# Shaping a minibinder against a YdhG-like protein

A tyrosine stood out from a strand of this bacterial YdhG-like domain-containing protein, offering both a ring to lean on and a hydroxyl for hydrogen bonding. Around it lay the site for a 90-residue minibinder. Every structure and outcome here came from computation, and none from an experiment.

Target: MNVKEQIKQYINSQPEPKRSDMQNLHRIILEVMPKCKLWFLDGKDDEGKTVSNPNIGYGSQTIKYSDGKTREFYQIGMSANKTGISVYILGINDKTYLSKTYGKKIGKSSVSGYCIKFKTLKDINIDILKEAIRYGVEQEKTTNAEILKKQNTK

Starting binder: MEKLFDNIEDFRKYFEEKLDKLEELQPEGEELYNYIDDIVSMSPMLKPEDFTKEGLEKYIKFLEKFLKEFPDAKEYKEIYERAKELLKNS

This is the structural model for those sequences.
């Protein structure tokens, strides 16, 4: 099953109103990140053991190990849990930024570190959510460009 | 200059900071669920060798607390059993 089909199946498996909220949120994220890489993490490790709830991922970033090896991971994530929906914004530089900048403007949510959690999308200011996602994506681009520039000039 | 999540060590530090926050706040109900879910979401970034023994012990402790409050959370029971297996083999 390809990634798009896995995402569709995952969202369709959710009860209402979460199903509709996640369908809308998926569309909203893709408006901010057109043509990005899509991920579906089924929540299993290399041995097939469960390590998390499933995650939908958007975009790609490079994560480094101390020995110089690298690993790919998503920039923006979305997952369902029993209490609502979580949006993960991994491209930020400051763990207080999302809360300080968007916490009072984004609507009924819990905003901390890299995560925005909410029960229903109708309580969320969509323009502010898009701005937060855009910020995380833009920070990632700047950092990657700086890394590539350093590698090429040395 | 550096982003918050630039290398694996950054993810491990954030994971452990969340566990320390849980230990400090001792949340219950929905708040506990949200914190556990946040921590669990970062677990796919960390391979078995990326966990510290102390971090795994705290993780297991809070997964036990979570499952006591949410015994129907089958997926998190599997996560808990895997975490215990990792600690045993560490």
């Amino acid at each position: 099953m390809n990634v798009k089909e896995q995402i569709k199946q995952y969202i369709n498996s959710q009860p209402e109103p979460k199903r509709s909220d996640m369908q809308n949120l998926h569309r909203i994220i893709l408006e901010v990140m057109p043509k990005c890489k899509l991920w579906f993490l089924d929540g299993k490790d290399d041995e097939g053991k469960t390590v998390s709830n499933p995650n939908i991922g958007y975009g790609s970033q490079t994560i480094k190990y101390s020995d110089g090896k690298t690993r790919e991971f998503y920039q923006i994530g979305m997952s369902a849990n029993k209490t609502g929906i979580s949006v993960y914004i991994l491209g930020i530089n400051d763990k207080t930024y999302l809360s300080k900048t968007y916490g009072k403007k984004i609507g009924k949510s819990s905003v901390s570190g890299y995560c925005i959690k909410f029960k229903t999308l109708k309580d969320i200011n969509i323009d502010i959510l898009k701005e937060a996602i855009r910020y995380g994506v833009e920070q990632e681009k700047t950092t990657n460009a700086e890394i590539l520039k350093k590698q090429n000039t040395k | 200059m550096e982003k918050l999540f630039d290398n694996i060590e950054d993810f491990r530090k954030y994971f452990e900071e969340k566990l320390d926050k849980l230990e400090e706040l001792q949340p219950e109900g929905e708040e506990l669920y949200n914190y556990i879910d946040d921590i669990v979401s970062m677990s796919p970034m960390l391979k078995p060798e990326d966990f510290t023994k102390e971090g795994l012990e705290k993780y297991i402790k809070f997964l036990e607390k979570f499952l006591k409050e949410f015994p129907d959370a089958k997926e998190y029971k599997e996560i808990y059993e895997r975490a215990k297996e990792l600690l045993k083999n560490s």

Each step changed the template, meaning the best binder so far.

## I8Y and I79D

With I8Y and I79D, the binder scored far below the template. Ile8 had rested on the target's Tyr65, and Ile79 on its Thr50, Val51 and Ser52. No reliable pose emerged, so the contacts could not tell us whether added bulk or added charge was responsible.

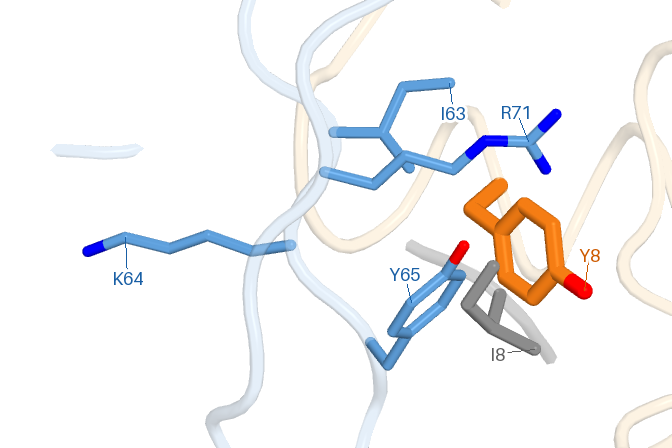
I8Y near the target's Ile63, Lys64 and Tyr65, with the old side chain gray, the new one orange and target residues blue. These views use one predicted model apiece and draw its polar contacts as dashes; the discussion ignores those that don't recur across predictions.

## F5Y and F11Q

The calculation disfavored F5Y with F11Q. Phe5 had lain against the target's Leu90 and Tyr114, but tyrosine found no lasting partner. Gln11 traded the target's Ile63 for Tyr114, and the pose moved. This greasy patch probably preferred nonpolar rings.

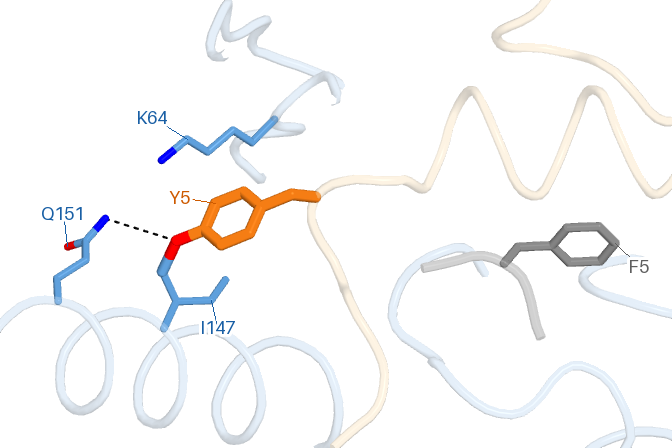
F5Y, with the old binder overlaid on the new pose, and the target's Lys64, Ile147 and Gln151.

## I8P and Y14F

I8P and Y14F made a poorer predicted binder. Phe14 still met the target's Tyr114. Position 8, however, lost its backbone hydrogen bond to the target's Lys64. Proline has no amide hydrogen to donate, which made it the likelier cause.

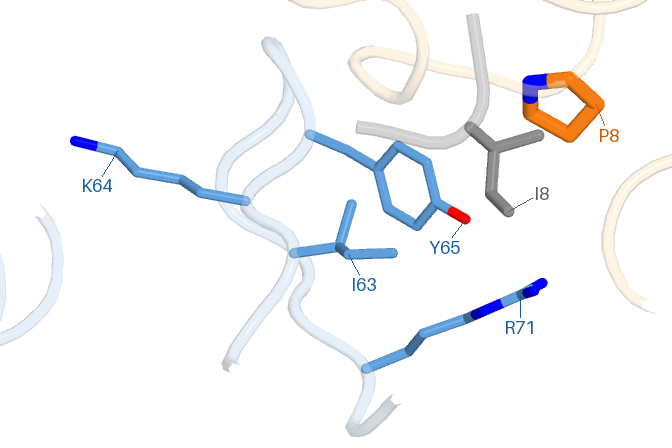
I8P beside the target's Ile63, Lys64 and Tyr65.

## N7S and S41N

N7S and S41N were predicted to stabilize the complex, and both entered the template. Ser7 loosened its contact with the target's Lys64. In helix 2, Ser41 had merely leaned on the target's Tyr88, that strand tyrosine, whereas Asn41 hydrogen-bonded to it and to Asn53, Ser79 and Asn81. An amide both donates and accepts, which plausibly suited this polar cluster.

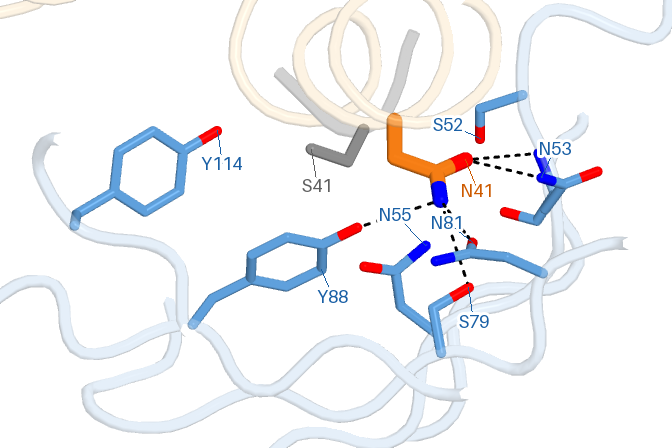
S41N among the target's Asn53, Ser79, Asn81 and Tyr88.

## D6E, I8A, D37E and D50E

Together, D6E, I8A, D37E and D50E were predicted to be harmless but no help, so the template stayed. Glu6 and Ala8 kept their backbone bonds to the target's Lys64. Glu37 exchanged a hydrogen bond to the target's Asn53 for a salt bridge to Lys117, and Glu50 reached the target's Tyr65. The binder's Glu9 lost the target's Ser66, so gains and losses may have canceled.

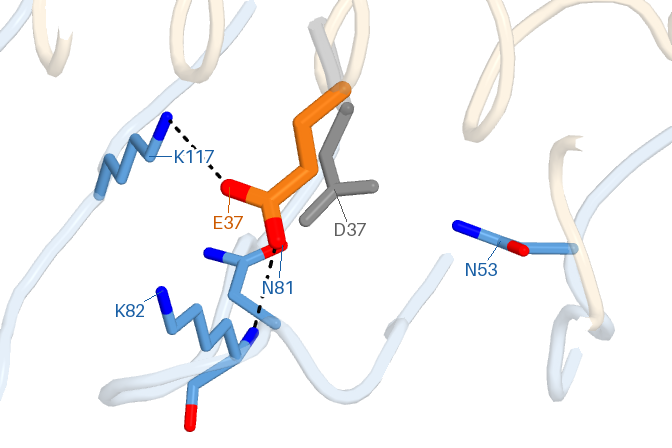
D37E near the target's Asn53, Lys82 and Lys117.

## L4M, V40N, Y76L and E85S

L4M, V40N, Y76L and E85S gave a much poorer predicted binder. Met4 kept the backbone bond to the target's Ile92, but its side chain moved toward Gly113 and Tyr114. The other changed positions had made little contact, and the interface did not explain so large a drop.

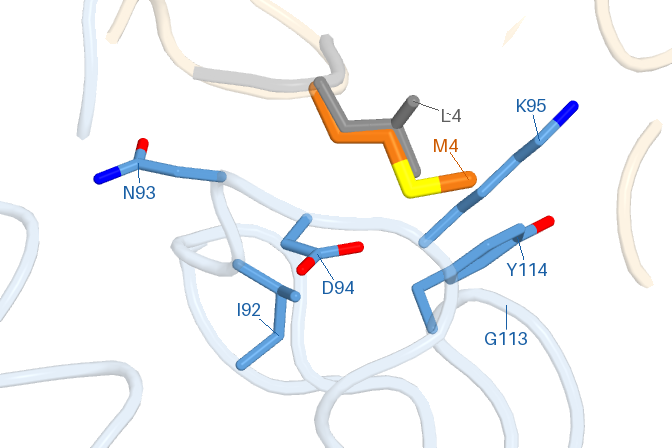
L4M near the target's Ile92, Gly113 and Tyr114.

## S43W and E69K

The calculation favored S43W with E69K, and both were kept. Ser43 had hydrogen-bonded to the backbone of the target's Val51, while tryptophan rested against that valine, perhaps burying more nonpolar surface. The binder's Met45 also gained the target's Leu90 and Tyr114. Position 69 had no steady contact before or after.

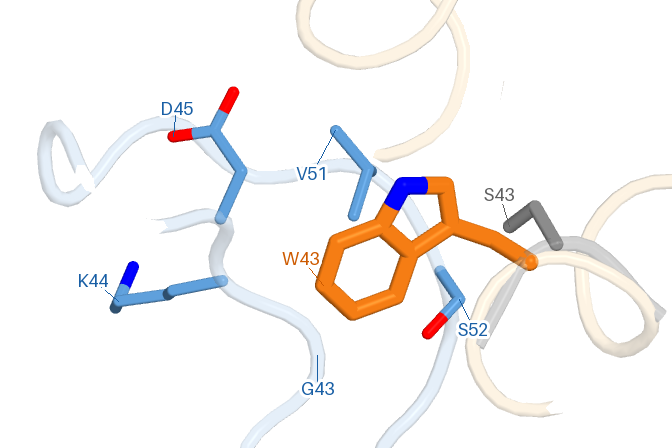
S43W beside the target's Val51 and Ser52.

## Q26E, D37S, P44S and M45V

The set Q26E, D37S, P44S and M45V was predicted to be helpful and became part of the template. Glu26 stayed off the interface. Ser37 kept the bond to the target's Asn53, Ser44 moved onto its Val51 as Trp43 left, and Val45 retained its Phe73 and Arg71. The binder's Asp38 gained hydrogen bonds to the target's Ser86 and Tyr88. Helix 2 may have seated better, though no change was isolated.

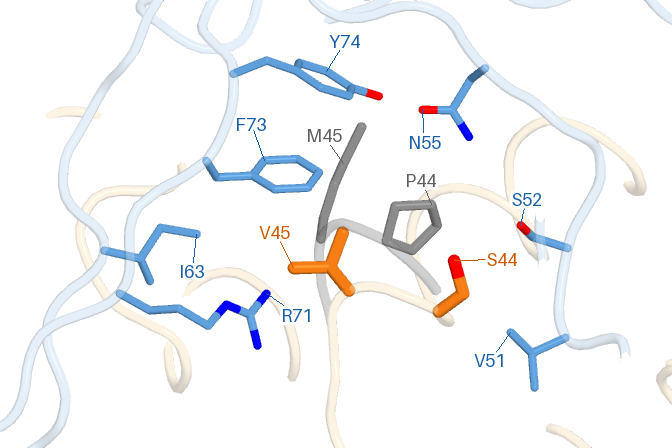
M45V and P44S near the target's Val51, Arg71 and Phe73.

## K3S, F5G, N41Y and K47Q

The variant carrying K3S, F5G, N41Y and K47Q scored below the template. Ser3 gave up a salt bridge to the target's Glu140, and Gly5 vacated its Leu90 and Tyr114. Tyr41 reached the target's Tyr74 but abandoned asparagine's hydrogen bonds. Gln47 removed a positive charge beside the target's Arg71, apparently too little compensation.

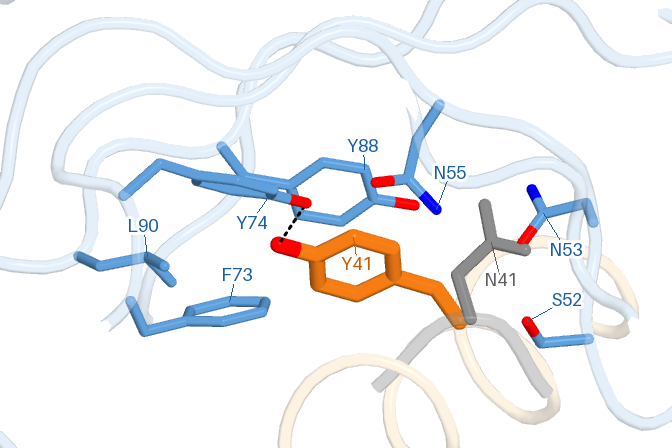
N41Y among the target's Asn55, Tyr74 and Tyr88.

## N41S and D50E

N41S and D50E were predicted to destabilize the complex. Ser41 bonded to the target's Tyr114 in place of Asn53, Ser79 and Tyr88. Glu50 held the target's Tyr65 but lost the salt bridge to Arg71. Since D50E had been tolerated in an earlier combination, suspicion fell mainly on losing asparagine.

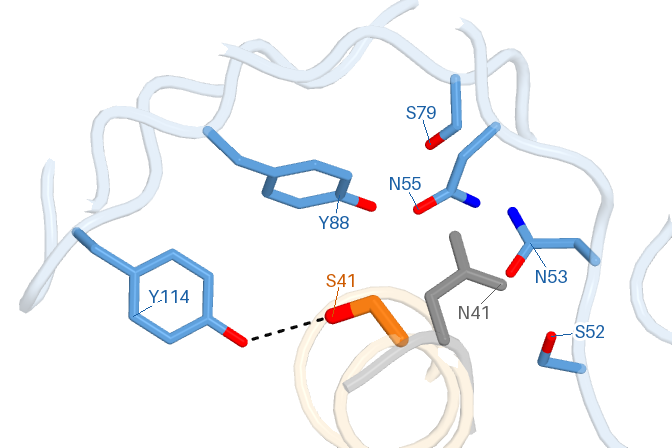
N41S near the target's Asn53, Ser79, Tyr88 and Tyr114.

## L4K, F15D, E30V and E78Q

L4K, F15D, E30V and E78Q were strongly disfavored by the calculation. Lys4 lost the backbone bond to the target's Ile92, and Asp15 replaced ring packing on its Tyr114 with a hydrogen bond. Val30 left the target's Thr83, while Gln78 kept Thr50. The pose shifted, possibly because charges had replaced hydrophobic anchors.

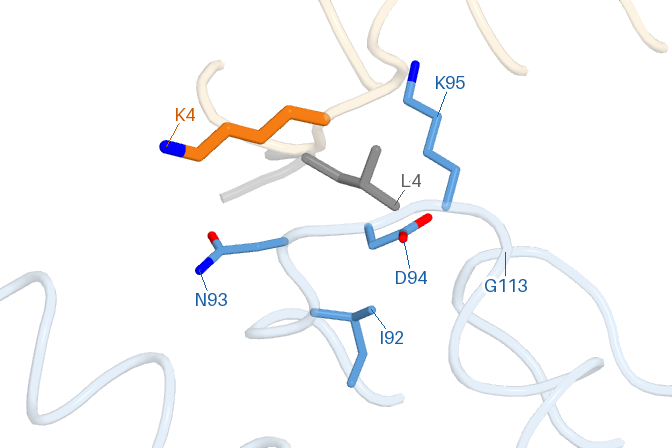
L4K near the target's Ile92, Asn93 and Lys95.

## L4P and R82N

A poorer predicted binder came from L4P and R82N. Pro4 no longer made the backbone bond to the target's Ile92. In helix 4, neutral Asn82 bonded to the backbone of the target's Thr50 but surrendered arginine's salt bridges to Asp45 and Glu47. Either loss could have mattered.

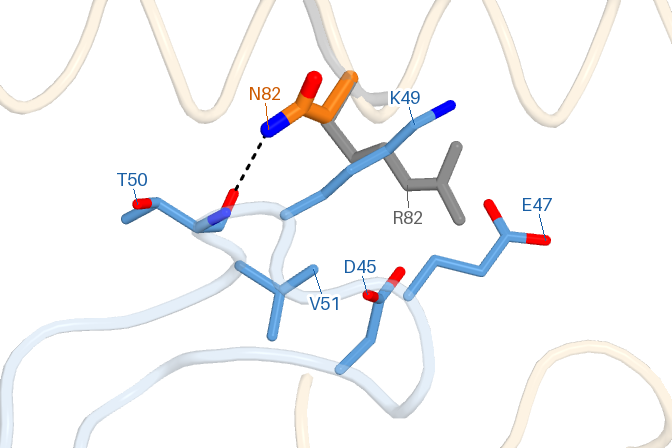
R82N near the target's Asp45, Glu47 and Thr50.

## Y76F and E78R

Y76F with E78R scored far below the template. Lacking a hydroxyl, Phe76 lost the hydrogen bond to the target's Asn53. Arg78 only grazed the target's Thr50, to which glutamate had bonded. Helix 4 seemed to depend on these polar links.

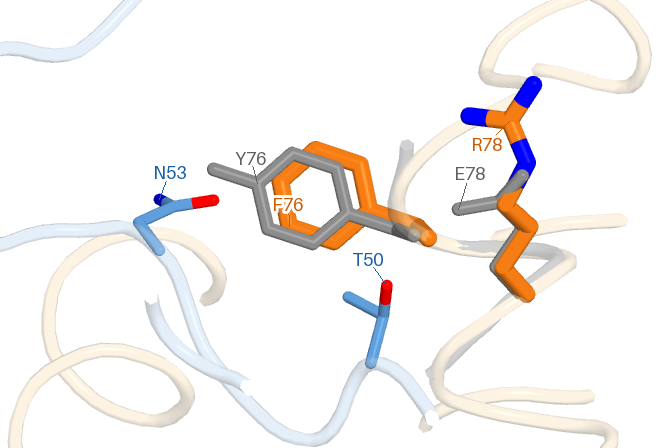
E78R and Y76F with the target's Thr50 and Asn53.

## S37L and Y76N

S37L and Y76N were predicted to be very harmful. Both original residues had hydrogen-bonded to the target's Asn53. Leu37 instead pressed against its Asn81 and Lys117, and Asn76, perhaps too short, found no stable partner.

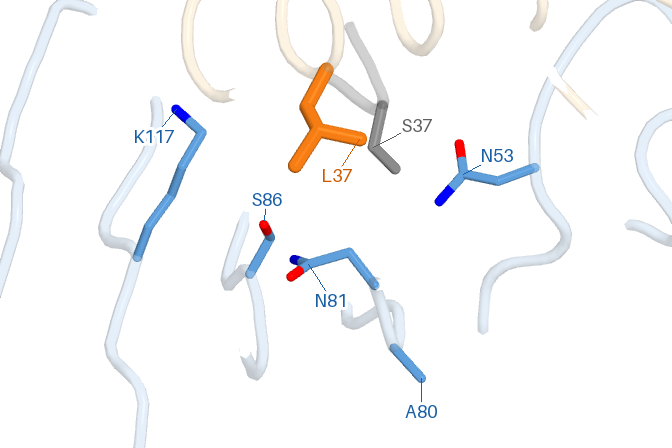
S37L among the target's Asn53, Asn81 and Lys117.

## I8V and D50L

I8V and D50L were predicted to destabilize the complex greatly. Val8 lost the target's Ile63 and the backbone bond to Lys64. Leu50 still touched the target's Tyr65, but could neither hydrogen-bond to it nor pair with Arg71. Alanine had been tolerated at position 8, so shrinkage alone seemed an unlikely explanation.

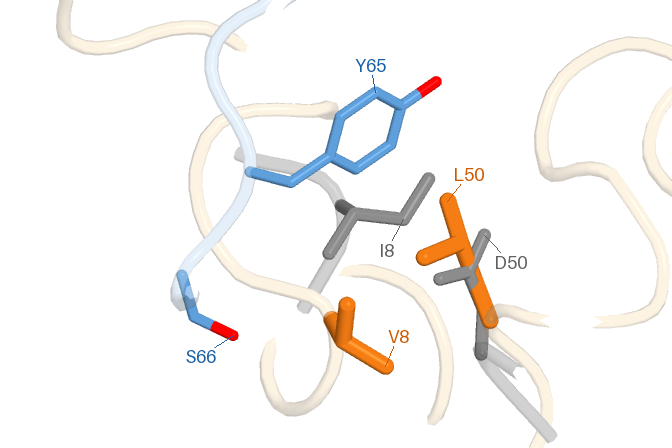
I8V and D50L, with the old binder overlaid on the new pose, near the target's Tyr65 and Ser66.

## The design and its target

The best design carried N7S, Q26E, D37S, S41N, S43W, P44S, M45V and E69K. It was a far better predicted binder than the start, with a confidently modelled interface.

Final binder: MEKLFDSIEDFRKYFEEKLDKLEELEPEGEELYNYISDIVNMWSVLKPEDFTKEGLEKYIKFLEKFLKKFPDAKEYKEIYERAKELLKNS

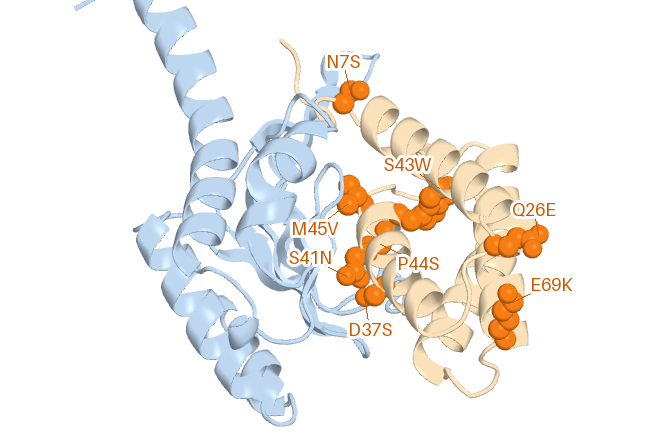
The final complex, with the target pale blue, the binder pale orange and side chains that differ from the start as orange spheres.

Changes always came in groups, so advice on single positions remained an inference. Near the binder's N-terminus, the predictions favored Lys3 facing the target's Glu140, and Leu4 and Ile8 making backbone bonds to its Ile92 and Lys64. They also favored phenylalanines at 5, 11 and 15 over the target's Leu90, Ile63 and Tyr114.

At the center they favored compact polar side chains, with the binder's Ser37, Asp38 and Asn41 bonding around the target's Asn53 and Tyr88. Farther out, the binder's Asp50 suited the target's Tyr65 and Arg71. Helix 4 offered Tyr76 to the target's Asn53, Glu78 to Thr50, hydrophobic Ile79 to Val51, and Arg82 to Asp45 and Glu47.

The predictions argued against proline at binder positions 4 and 8, charges in place of hydrophobic anchors, and replacing Asn41, Tyr76 or the negative charge at 50.